Target, a GNAT family acetyltransferase from Sporolactobacillus terrae: MIRSAIPSDILALKDLCTQLGYEEKEAAIKQRLHYILNNPDNGFFVYEAQSGCVCGWAHIFGKHFLEGVYAELGGIVVDHAHRRQGIGRQLLEACEHWAVQHSYSELRVRSGGTREQAHQFYLQLGYENIKWQKVFKRRLT

Starting antibody Fv (each chain numbered sequentially, with H: for heavy, L: for light and no prefix for target residues): VH: QVQLQESGAGLVKPSETLSLTCGVAGGSMSGYLWSWIRQPPGKGLEWIGEIFIDGSAYYNPSLKSRVTISVDTSKSQFSLKLSSVTAADTAVYYCARDGDGSDFFNGLLYWGQGTLVTVSS VL: DIQMTQSPSILSASVGDRVTITCRASQSVSVGVAWYQQKPGKAPTLVIYDSKLLHSGVPSRFSGTESGTEFTLTISSLQPDDFATYYCQQPSSGQWTFGQGTKLEIK

Folding the sequences together gives this model.
Amino acid sequence: MIRSAIPSDILALKDLCTQLGYEEKEAAIKQRLHYILNNPDNGFFVYEAQSGCVCGWAHIFGKHFLEGVYAELGGIVVDHAHRRQGIGRQLLEACEHWAVQHSYSELRVRSGGTREQAHQFYLQLGYENIKWQKVFKRRLT
Amino acid sequence: QVQLQESGAGLVKPSETLSLTCGVAGGSMSGYLWSWIRQPPGKGLEWIGEIFIDGSAYYNPSLKSRVTISVDTSKSQFSLKLSSVTAADTAVYYCARDGDGSDFFNGLLYWGQGTLVTVSS
Amino acid sequence: DIQMTQSPSILSASVGDRVTITCRASQSVSVGVAWYQQKPGKAPTLVIYDSKLLHSGVPSRFSGTESGTEFTLTISSLQPDDFATYYCQQPSSGQWTFGQGTKLEIK
């Protein structure tokens, strides 16, 4: 069952981040979740199994630039024990619905250049491959 | 490009343990499930099981009592052990990569070349 | 336990023919099936996933359908390179189940 995330989901959300290879302190994830849940221009959805397990999440948010406005998929992950049950597609559909409800006319997703199968999935759903970008980082400490 | 390569003994005596290792090159093991599949000569494909890098393994119920899959992330490898083998376990053994955390993909995309293991006296 | 039954076991056809291979699940599946092509002495290669989606580099003459528990692989105009054995595979929670295979022979 898809629902909006709540603060009590924090331990499950931390576990799912660990499965992606991000080992984050609980306090950091709690602070980020609080920001996301209190921002009306962010949607954060979880899949709750019949067992009560929170076994997947997706993040959608609005981007507002001077040159354009669109919704962006911030991330999606499904617990490895619960894959191949259609949960990933349900989470994506919840994000698309959120974008329509918040009056966005397009949704963008950033997918790593080597994720060919994910690219084909998006194309089949009617997404268009519009560009390739390099990402540069500088630490500001 | 991700590349997978099976290695291990090609001949195993009955009642002993079949042991294979799959080396993963050209990409990270993180986020994916990693599978073993076998094919007896002239016959179809049989899924054996799969593993996640945290050590969580999932097995074909028909083989579960005899199979162990393990992972060594420091070597970018995952391994298969099949105990108490008989001639019926003679097969080509393949390793393969399964889907990732987005759960959009349901297919075994990258396969090793396969290695024949013969169970014979 | 979901059983996948493929038909036919052997299919003989000529270059240029339209061929269809069928796979039937014993019960409903929650996601689409995958189709693999295997040539003698080689590992299987992915042709279709999620019942209908062509894998990158697969010719457009290949297509897949699903209806209820029935899944098909169709080659619209058979080419010499398409001689192979084809397997369907359904995903299920915690395991994969393969069909028994269809050997496609060119007359």
């Amino acid at each position: 069952m898809i629902r909006s995330a709540i603060p009590s989901d924090i331990l499950a959300l931390k576990d799912l981040c660990t499965q992606l290879g991000y080992e984050e302190k609980e306090a950091a994830i709690k602070q980020r979740l609080h920001y996301i849940l209190n921002n009306p221009d962010n949607g954060f959805f979880v899949y709750e199994a019949q067992s009560g397990c929170v076994c997947g999440w997706a993040h959608i948010f609005g981007k507002h630039f001077l040159e354009g406005v669109y919704a962006e998929l911030g991330g999606i992950v499904v617990d490895h024990a619960h894959r191949r049950q259609g949960i990933g597609r349900q989470l994506l559909e919840a994000c698309e619905h959120w974008a329509v409800q918040h009056s966005y006319s397009e949704l963008r997703v950033r997918s790593g250049g080597t994720r060919e199968q994910a690219h084909q999935f998006y194309l089949q759903l009617g997404y268009e491959n519009i560009k390739w970008q390099k990402v540069f980082k500088r630490r500001l400490t | 490009q991700v590349q997978l390569q099976e290695s291990g003994a090609g001949l195993v005596k009955p009642s002993e343990t079949l042991s294979l290792t799959c080396g993963v090159a050209g990409g990270s093991m993180s986020g994916y499930l990693w599978s073993w599949i076998r094919q007896p000569p002239g016959k179809g494909l049989e899924w054996i099981g799969e593993i996640f890098i945290d050590g969580s393994a999932y097995y074909n119920p028909s083989l579960k009592s005899r199979v162990t899959i393990s992972v060594d992330t420091s070597k970018s490898q995952f391994s298969l052990k099949l105990s108490s083998v008989t001639a019926a376990d003679t097969a080509v053994y393949y390793c393969a990569r399964d889907g990732d955390g987005s759960d959009f993909f349901n297919g075994l995309l990258y396969w090793g070349q396969g290695t024949l293991v013969t169970v014979s006296s | 336990d979901i059983q996948m039954t493929q038909s036919p076991s052997i299919l003989s056809a000529s270059v240029g023919d339209r061929v269809t291979i069928t796979c039937r699940a014993s019960q409903s599946v929650s996601v689409g099936v995958a189709w693999y092509q295997q040539k003698p002495g080689k590992a299987p290669t992915l042709v279709i996933y999620d019942s209908k989606l062509l894998h990158s580099g697969v010719p457009s003459r290949f297509s897949g359908t699903e209806s209820g528990t029935e899944f098909t692989l169709t080659i619209s105009s058979l080419q010499p390179d398409d001689f192979a054995t084809y397997y369907c595979q359904q995903p299920s929670s915690g395991q994969w189940t393969f069909g028994q295979g269809t050997k496609l022979e060119i007359k």

All structures and outcomes here are computed rather than measured, so read every effect on binding as a prediction.

Q: H:R97 in CDR-H3 only grazes Q117. What is the predicted effect of H:R97S on binding?

A: Negative, and strongly so. The design cannot be placed reliably on the target. So faint a contact does not explain the loss; the arginine may instead support the loop's shape.

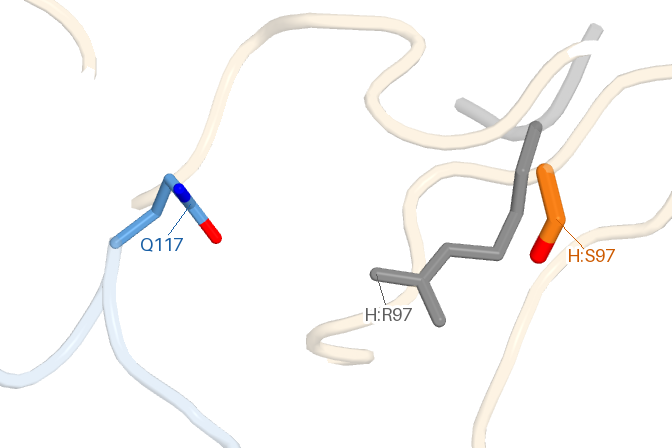
H:R97S beside Q117, with the old side chain gray, the new one orange and the target blue. Throughout, dashed lines are the polar contacts of just the one model drawn; the text follows the consensus of the predictions, so the two can differ.

Q: The next design combines H:D100G, H:F105I, L:L53F and L:G94K. In CDR-H3, H:D100 forms a salt bridge with R115 and H:F105 rests on Q117. L:L53 in CDR-L2 meets Q124, and L:G94 in CDR-L3 brushes R84. True or false: these edits boost predicted affinity.

A: False; it falls sharply, and no dependable pose emerges. Removing a salt bridge and adding positive charge near R84 could both hurt, but neither is tested alone.

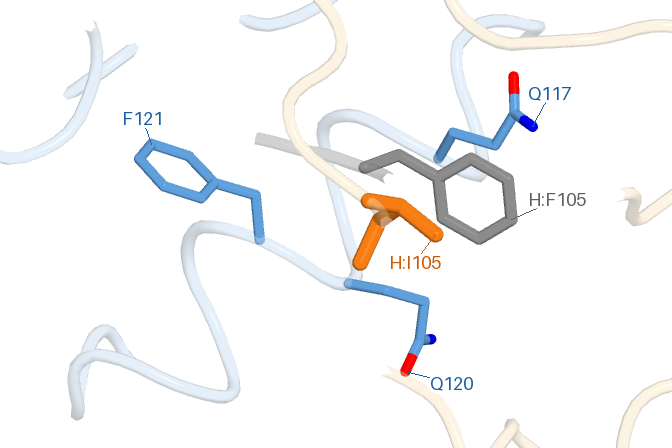
H:F105I with Q117, Q120 and F121.

Q: Consider H:L33Y, H:D100S, H:S102N and H:F105L. H:L33 in CDR-H1 lightly touches H80, R83 and R84, while H:S102 skims I76, V78, G88 and R115. H:D100 pairs with R115, and H:F105 lies against Q117. Would you keep this design or drop it?

A: Drop it; predicted binding suffers badly. There is no trustworthy pose to inspect, though larger side chains at H:33 and H:102 might crowd the site.

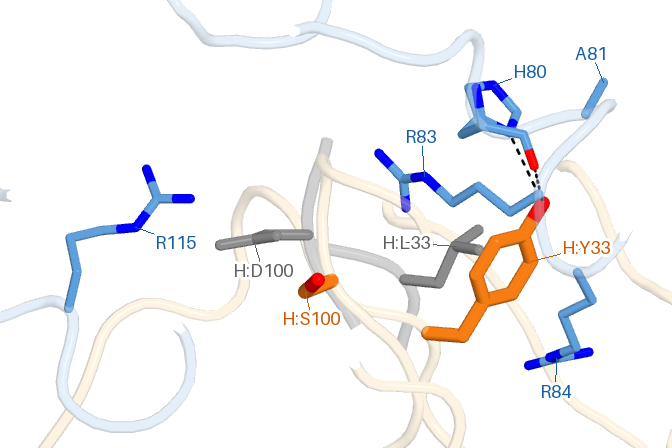
H:L33Y and H:D100S among H80, R83, R84 and R115.

Q: H:G101 in CDR-H3 makes a backbone-to-backbone hydrogen bond with V78, and L:L53 sits against Q124. Relative to the parent, still the starting design, would H:G101A with L:L53F be expected to raise or lower binding?

A: Raise it, most likely, and this design becomes the parent. Both contacts persist. Alanine may stiffen the loop while preserving its backbone bond, and phenylalanine offers Q124 a broader surface, but the credit cannot be divided.

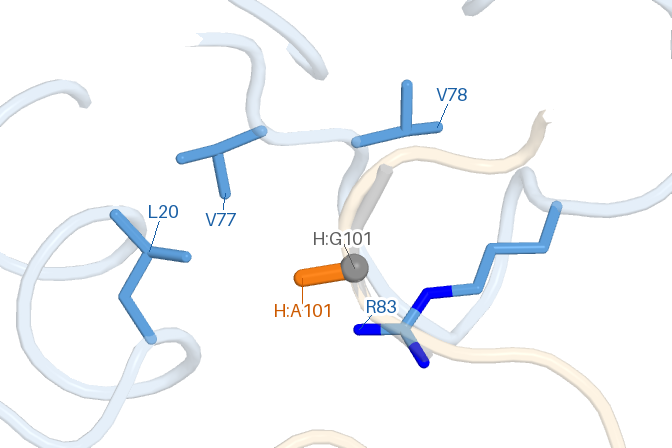
H:G101A with L20, V77, V78 and R83.

Q: H:F52 in CDR-H2 lies against Q19 and H80, and the backbone of H:G99 in CDR-H3 hydrogen-bonds to R83. Estimate whether H:F52V with H:G99A improves, impairs or maintains binding.

A: It is predicted to impair binding severely. Both positions keep their partners, but hydrogen bonds vanish between H:G31 and R83, H:D54 and H80, and H:D103 and G88. New contacts, including H:D54 with T18, suggest that the loops shift into a poorer fit.

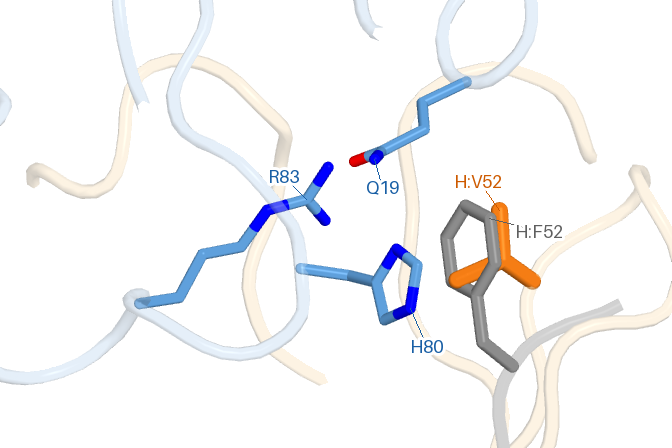
H:F52V with Q19, H80 and R83.

Q: In the parent, H:L33 rests on H80, which H:S56 in CDR-H2 only just reaches. What is the predicted effect of H:L33I with H:S56P?

A: Negative. Proline settles against H80, but isoleucine makes little contact, and both H:D54 and H:Y58 lose their hydrogen bonds to that histidine. Gains at R84, R115 and E116 apparently fail to compensate.

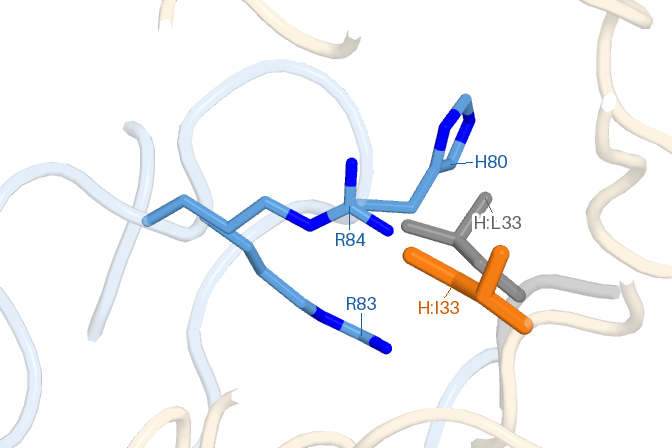
H:L33I with H80, R83 and R84.

Q: H:D100 forms a salt bridge with R115 and bonds to R83 through its backbone. H:F104 in CDR-H3 nestles among I76, G88, L92, F121 and Y122. True or false: H:D100G with H:F104L boosts predicted affinity.

A: False; it drops steeply. Glycine holds no lasting contact, leucine reaches I76, G88 and F121, and H:D103 loses its bonds to the backbone of I87 and G88. A loosened CDR-H3 is plausible, though this design alone cannot assign blame.

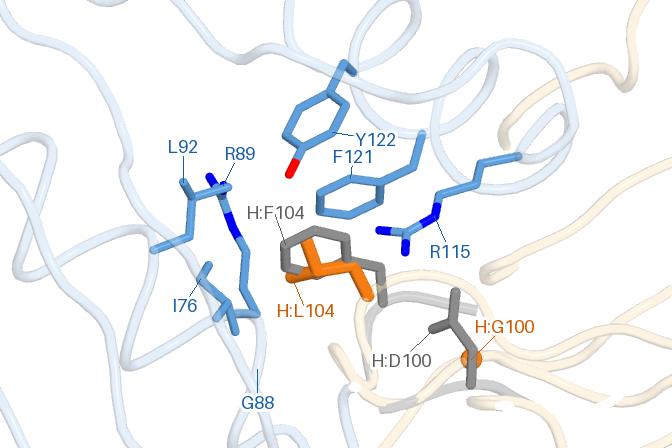
H:F104L and H:D100G with I76, G88, L92, R115, F121 and Y122.

Q: L:P91 in CDR-L3 presses against R84. Would you keep the L:P91Y design or drop it?

A: Drop it; modelled binding suffers. Tyrosine still meets R84, and H:Y110 gains a hydrogen bond to E116, so the contacts do not explain the decline. Proline's compact, rigid ring may suit the loop better.

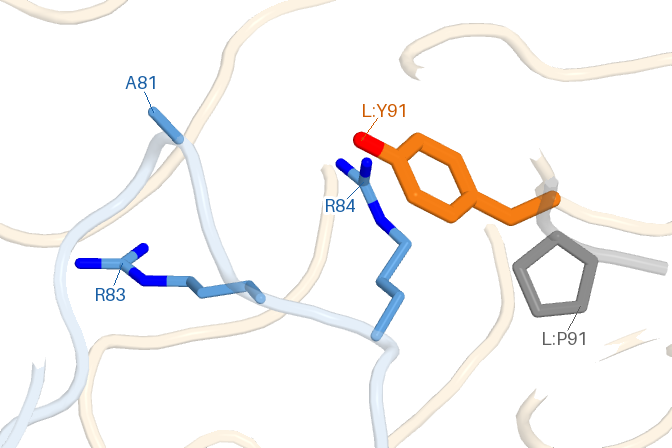
L:P91Y with A81, R83 and R84.

Q: H:D54 in CDR-H2 hydrogen-bonds to H80. Relative to the parent, would H:D54W be expected to raise or lower binding?

A: Lower it, most likely by a wide margin. Tryptophan gives up the bond and merely brushes T18 and Q19. Despite gains elsewhere at R84 and E116, a small hydrogen-bond acceptor seems to serve H80 much better than a bulky ring.

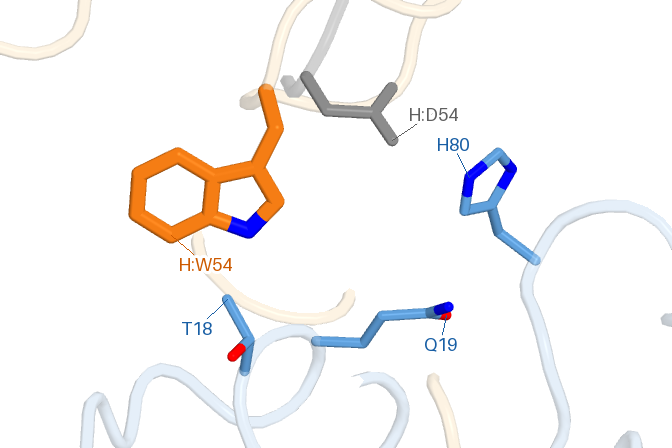
H:D54W with T18, Q19 and H80.

Q: H:D103 in CDR-H3 lies against V78 and R83 and hydrogen-bonds to the backbone of R84, I87 and G88. H:F52 contacts Q19 and H80. What is the predicted effect of H:F52Y with H:D103E?

A: Negative, heavily so, and the pose becomes uncertain. Glutamate's extra methylene may push the carboxylate out of register with the target backbone, although tyrosine's added hydroxyl could also contribute.

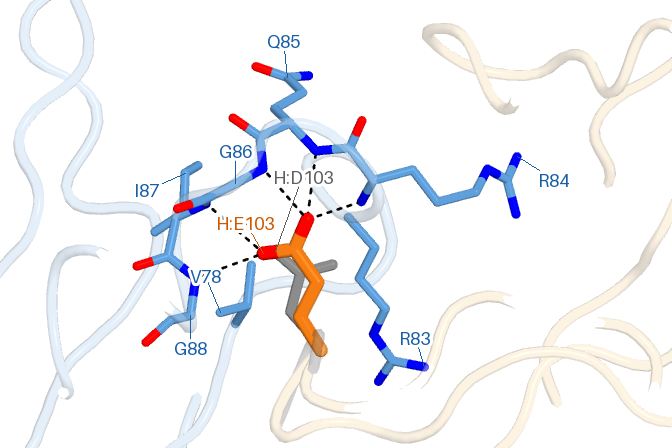
H:D103E with V78 and the stretch from R83 to G88.

Q: Now H:F104L comes alone, replacing the ring that sits among I76, G88, L92, F121 and Y122. True or false: it boosts predicted affinity.

A: True, predicted affinity goes up, and the edit joins the parent. Leucine contacts G88, R89, L92 and F121, while H:N106 comes to rest on R84. A smaller, branched side chain may seat more comfortably on this largely nonpolar patch. The result also implicates H:D100G in the earlier decline of the pair.

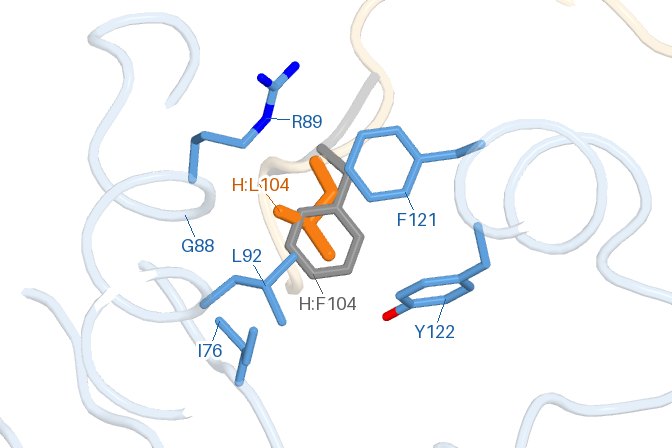
H:F104L with I76, G88, R89, L92, F121 and Y122.

Q: This design combines H:D100G and H:F105I with the reversions H:A101G and L:F53L. In the parent, H:D100 pairs with R115, H:A101 bonds to V78, H:F105 covers Q117, A118 and F121, and L:F53 meets R89, Q124 and L125. Keep it or drop it?

A: Either way; predicted binding hardly shifts, and the parent stays. The V78 bond survives, H:I105 contacts Q117 and F121, and L:L53 contacts F121, Q124 and L125. The salt bridges from H:D100 to R115, H:D98 to R84 and L:D50 to R89 disappear, perhaps offset by new hydrogen bonds from H:Y110 to Q117 and the L:P91 backbone to R84. The cost of H:D100G seems to depend on the accompanying edits.

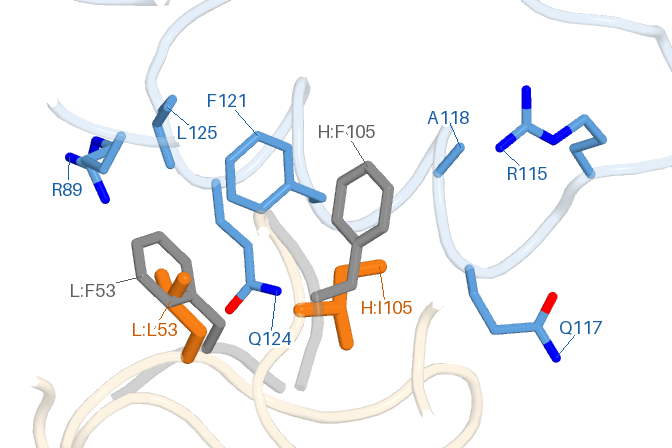
L:F53L and H:F105I with R89, Q117, A118, F121, Q124 and L125.

Q: H:Y110 in CDR-H3 grazes T114, and L:K52 in CDR-L2 scarcely reaches Q124. Would H:Y110G with L:K52A be expected to raise or lower binding?

A: Neither; it likely leaves binding about the same, and the edits are not kept. Glycine has no stable contact, and alanine still skims Q124. The H:L104 backbone gains a bond to R89 as L:S56 leaves Q120. Both edited side chains appear peripheral in this parent.

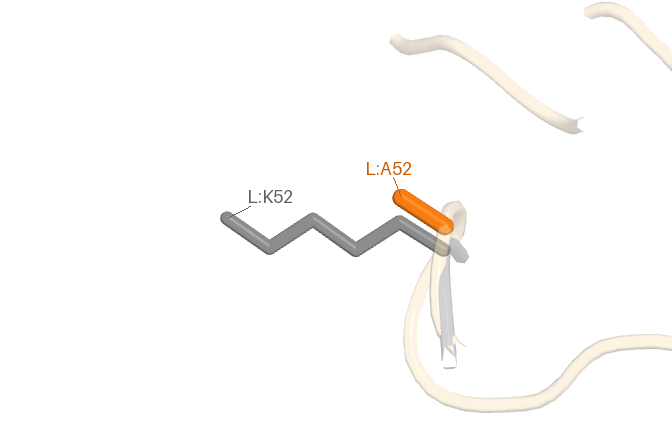
L:K52A, with no target residue near enough to draw.

Q: Take H:F52I, H:G99D, H:A101T and L:Y49D. H:F52 rests on Q19 and H80, H:G99 brushes R83, and H:A101 bonds to V78. The framework residue L:Y49 leans on F121 and hydrogen-bonds to its backbone. Estimate whether the set improves, impairs or maintains binding.

A: It is expected to impair binding greatly. Isoleucine keeps its partners and threonine adds L20, but both aspartates make only glancing contact. The hold of L:49 on F121 goes, as do hydrogen bonds from H:D54 and H:Y58 to H80 and from H:G31 to R83. These losses probably outweigh new CDR-H1 contacts with L20 and R115.

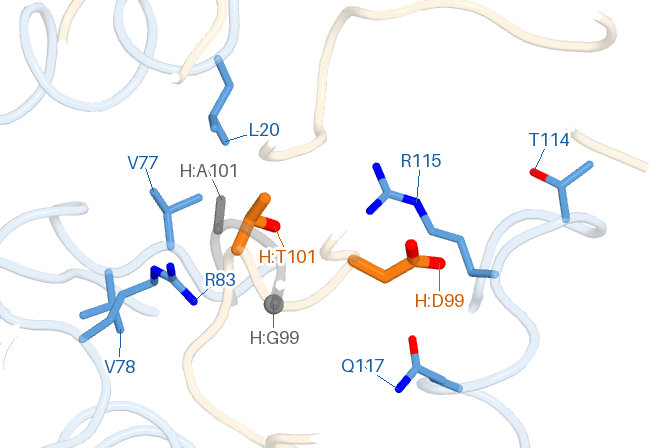
H:A101T and H:G99D with L20, V78, R83, T114, R115 and Q117.

Q: H:D98 in CDR-H3 forms a salt bridge with R84, and H:F105 covers Q117, A118 and F121. L:V33 in CDR-L1 has no persistent target contact, and L:G94 grazes R84. What is the predicted effect of H:D98E, H:F105I, L:V33P and L:G94N together?

A: Positive, and all are kept. Glutamate retains the salt bridge, isoleucine contacts Q117 and F121, proline stays off the target, and asparagine lightly touches H80, A81 and R84. H:S102 now rests on I76, H:Y110 bonds to Q117, and the L:S92 backbone bonds to R84, although L:D50 loses its salt bridge with R89. A closer fit around R84 and Q117 may be responsible, but no single edit can claim the gain.

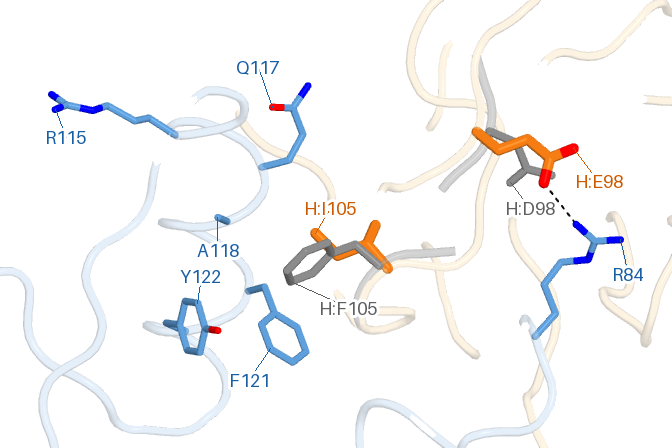
H:F105I and H:D98E with R84, Q117, A118 and F121.

The best design overall carries H:D98E, H:G101A, H:F104L, H:F105I, L:V33P, L:L53F and L:G94N, and is predicted to bind far better than the start: VH: QVQLQESGAGLVKPSETLSLTCGVAGGSMSGYLWSWIRQPPGKGLEWIGEIFIDGSAYYNPSLKSRVTISVDTSKSQFSLKLSSVTAADTAVYYCAREGDASDLINGLLYWGQGTLVTVSS VL: DIQMTQSPSILSASVGDRVTITCRASQSVSVGPAWYQQKPGKAPTLVIYDSKFLHSGVPSRFSGTESGTEFTLTISSLQPDDFATYYCQQPSSNQWTFGQGTKLEIK

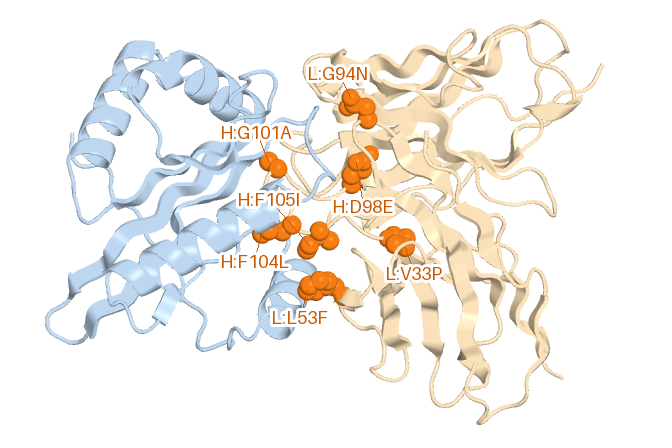
The final complex, with the target pale blue, the binder pale orange and side chains that differ from the start as orange spheres.

Against this target, the predictions favor a binder that grips the stretch from V78 to G88. R84 takes acidic partners at H:50 and H:98, with H:N106, L:P91 and L:W96 around it. A short carboxylate at H:103 meets the target backbone, and a small residue at H:101 bonds to V78. H80 is best served by H:F52 and hydrogen bonds from H:D54 and H:Y58. On the helices bearing L92, Q117, F121 and Q124, the predictions favor leucine at H:104, the only gain traced to a single edit, alongside a nonpolar side chain at H:105 and aromatic rings at L:49 and L:53.

They disfavor serine in place of H:R97, tryptophan at H:54 and tyrosine at L:91. Changing H:L33, H:F52 or H:G99, or lengthening H:D103, also looks risky, though that evidence comes only from combined edits. H:D100 is safest kept, even though one combination tolerates its loss and its salt bridge is absent from the final model.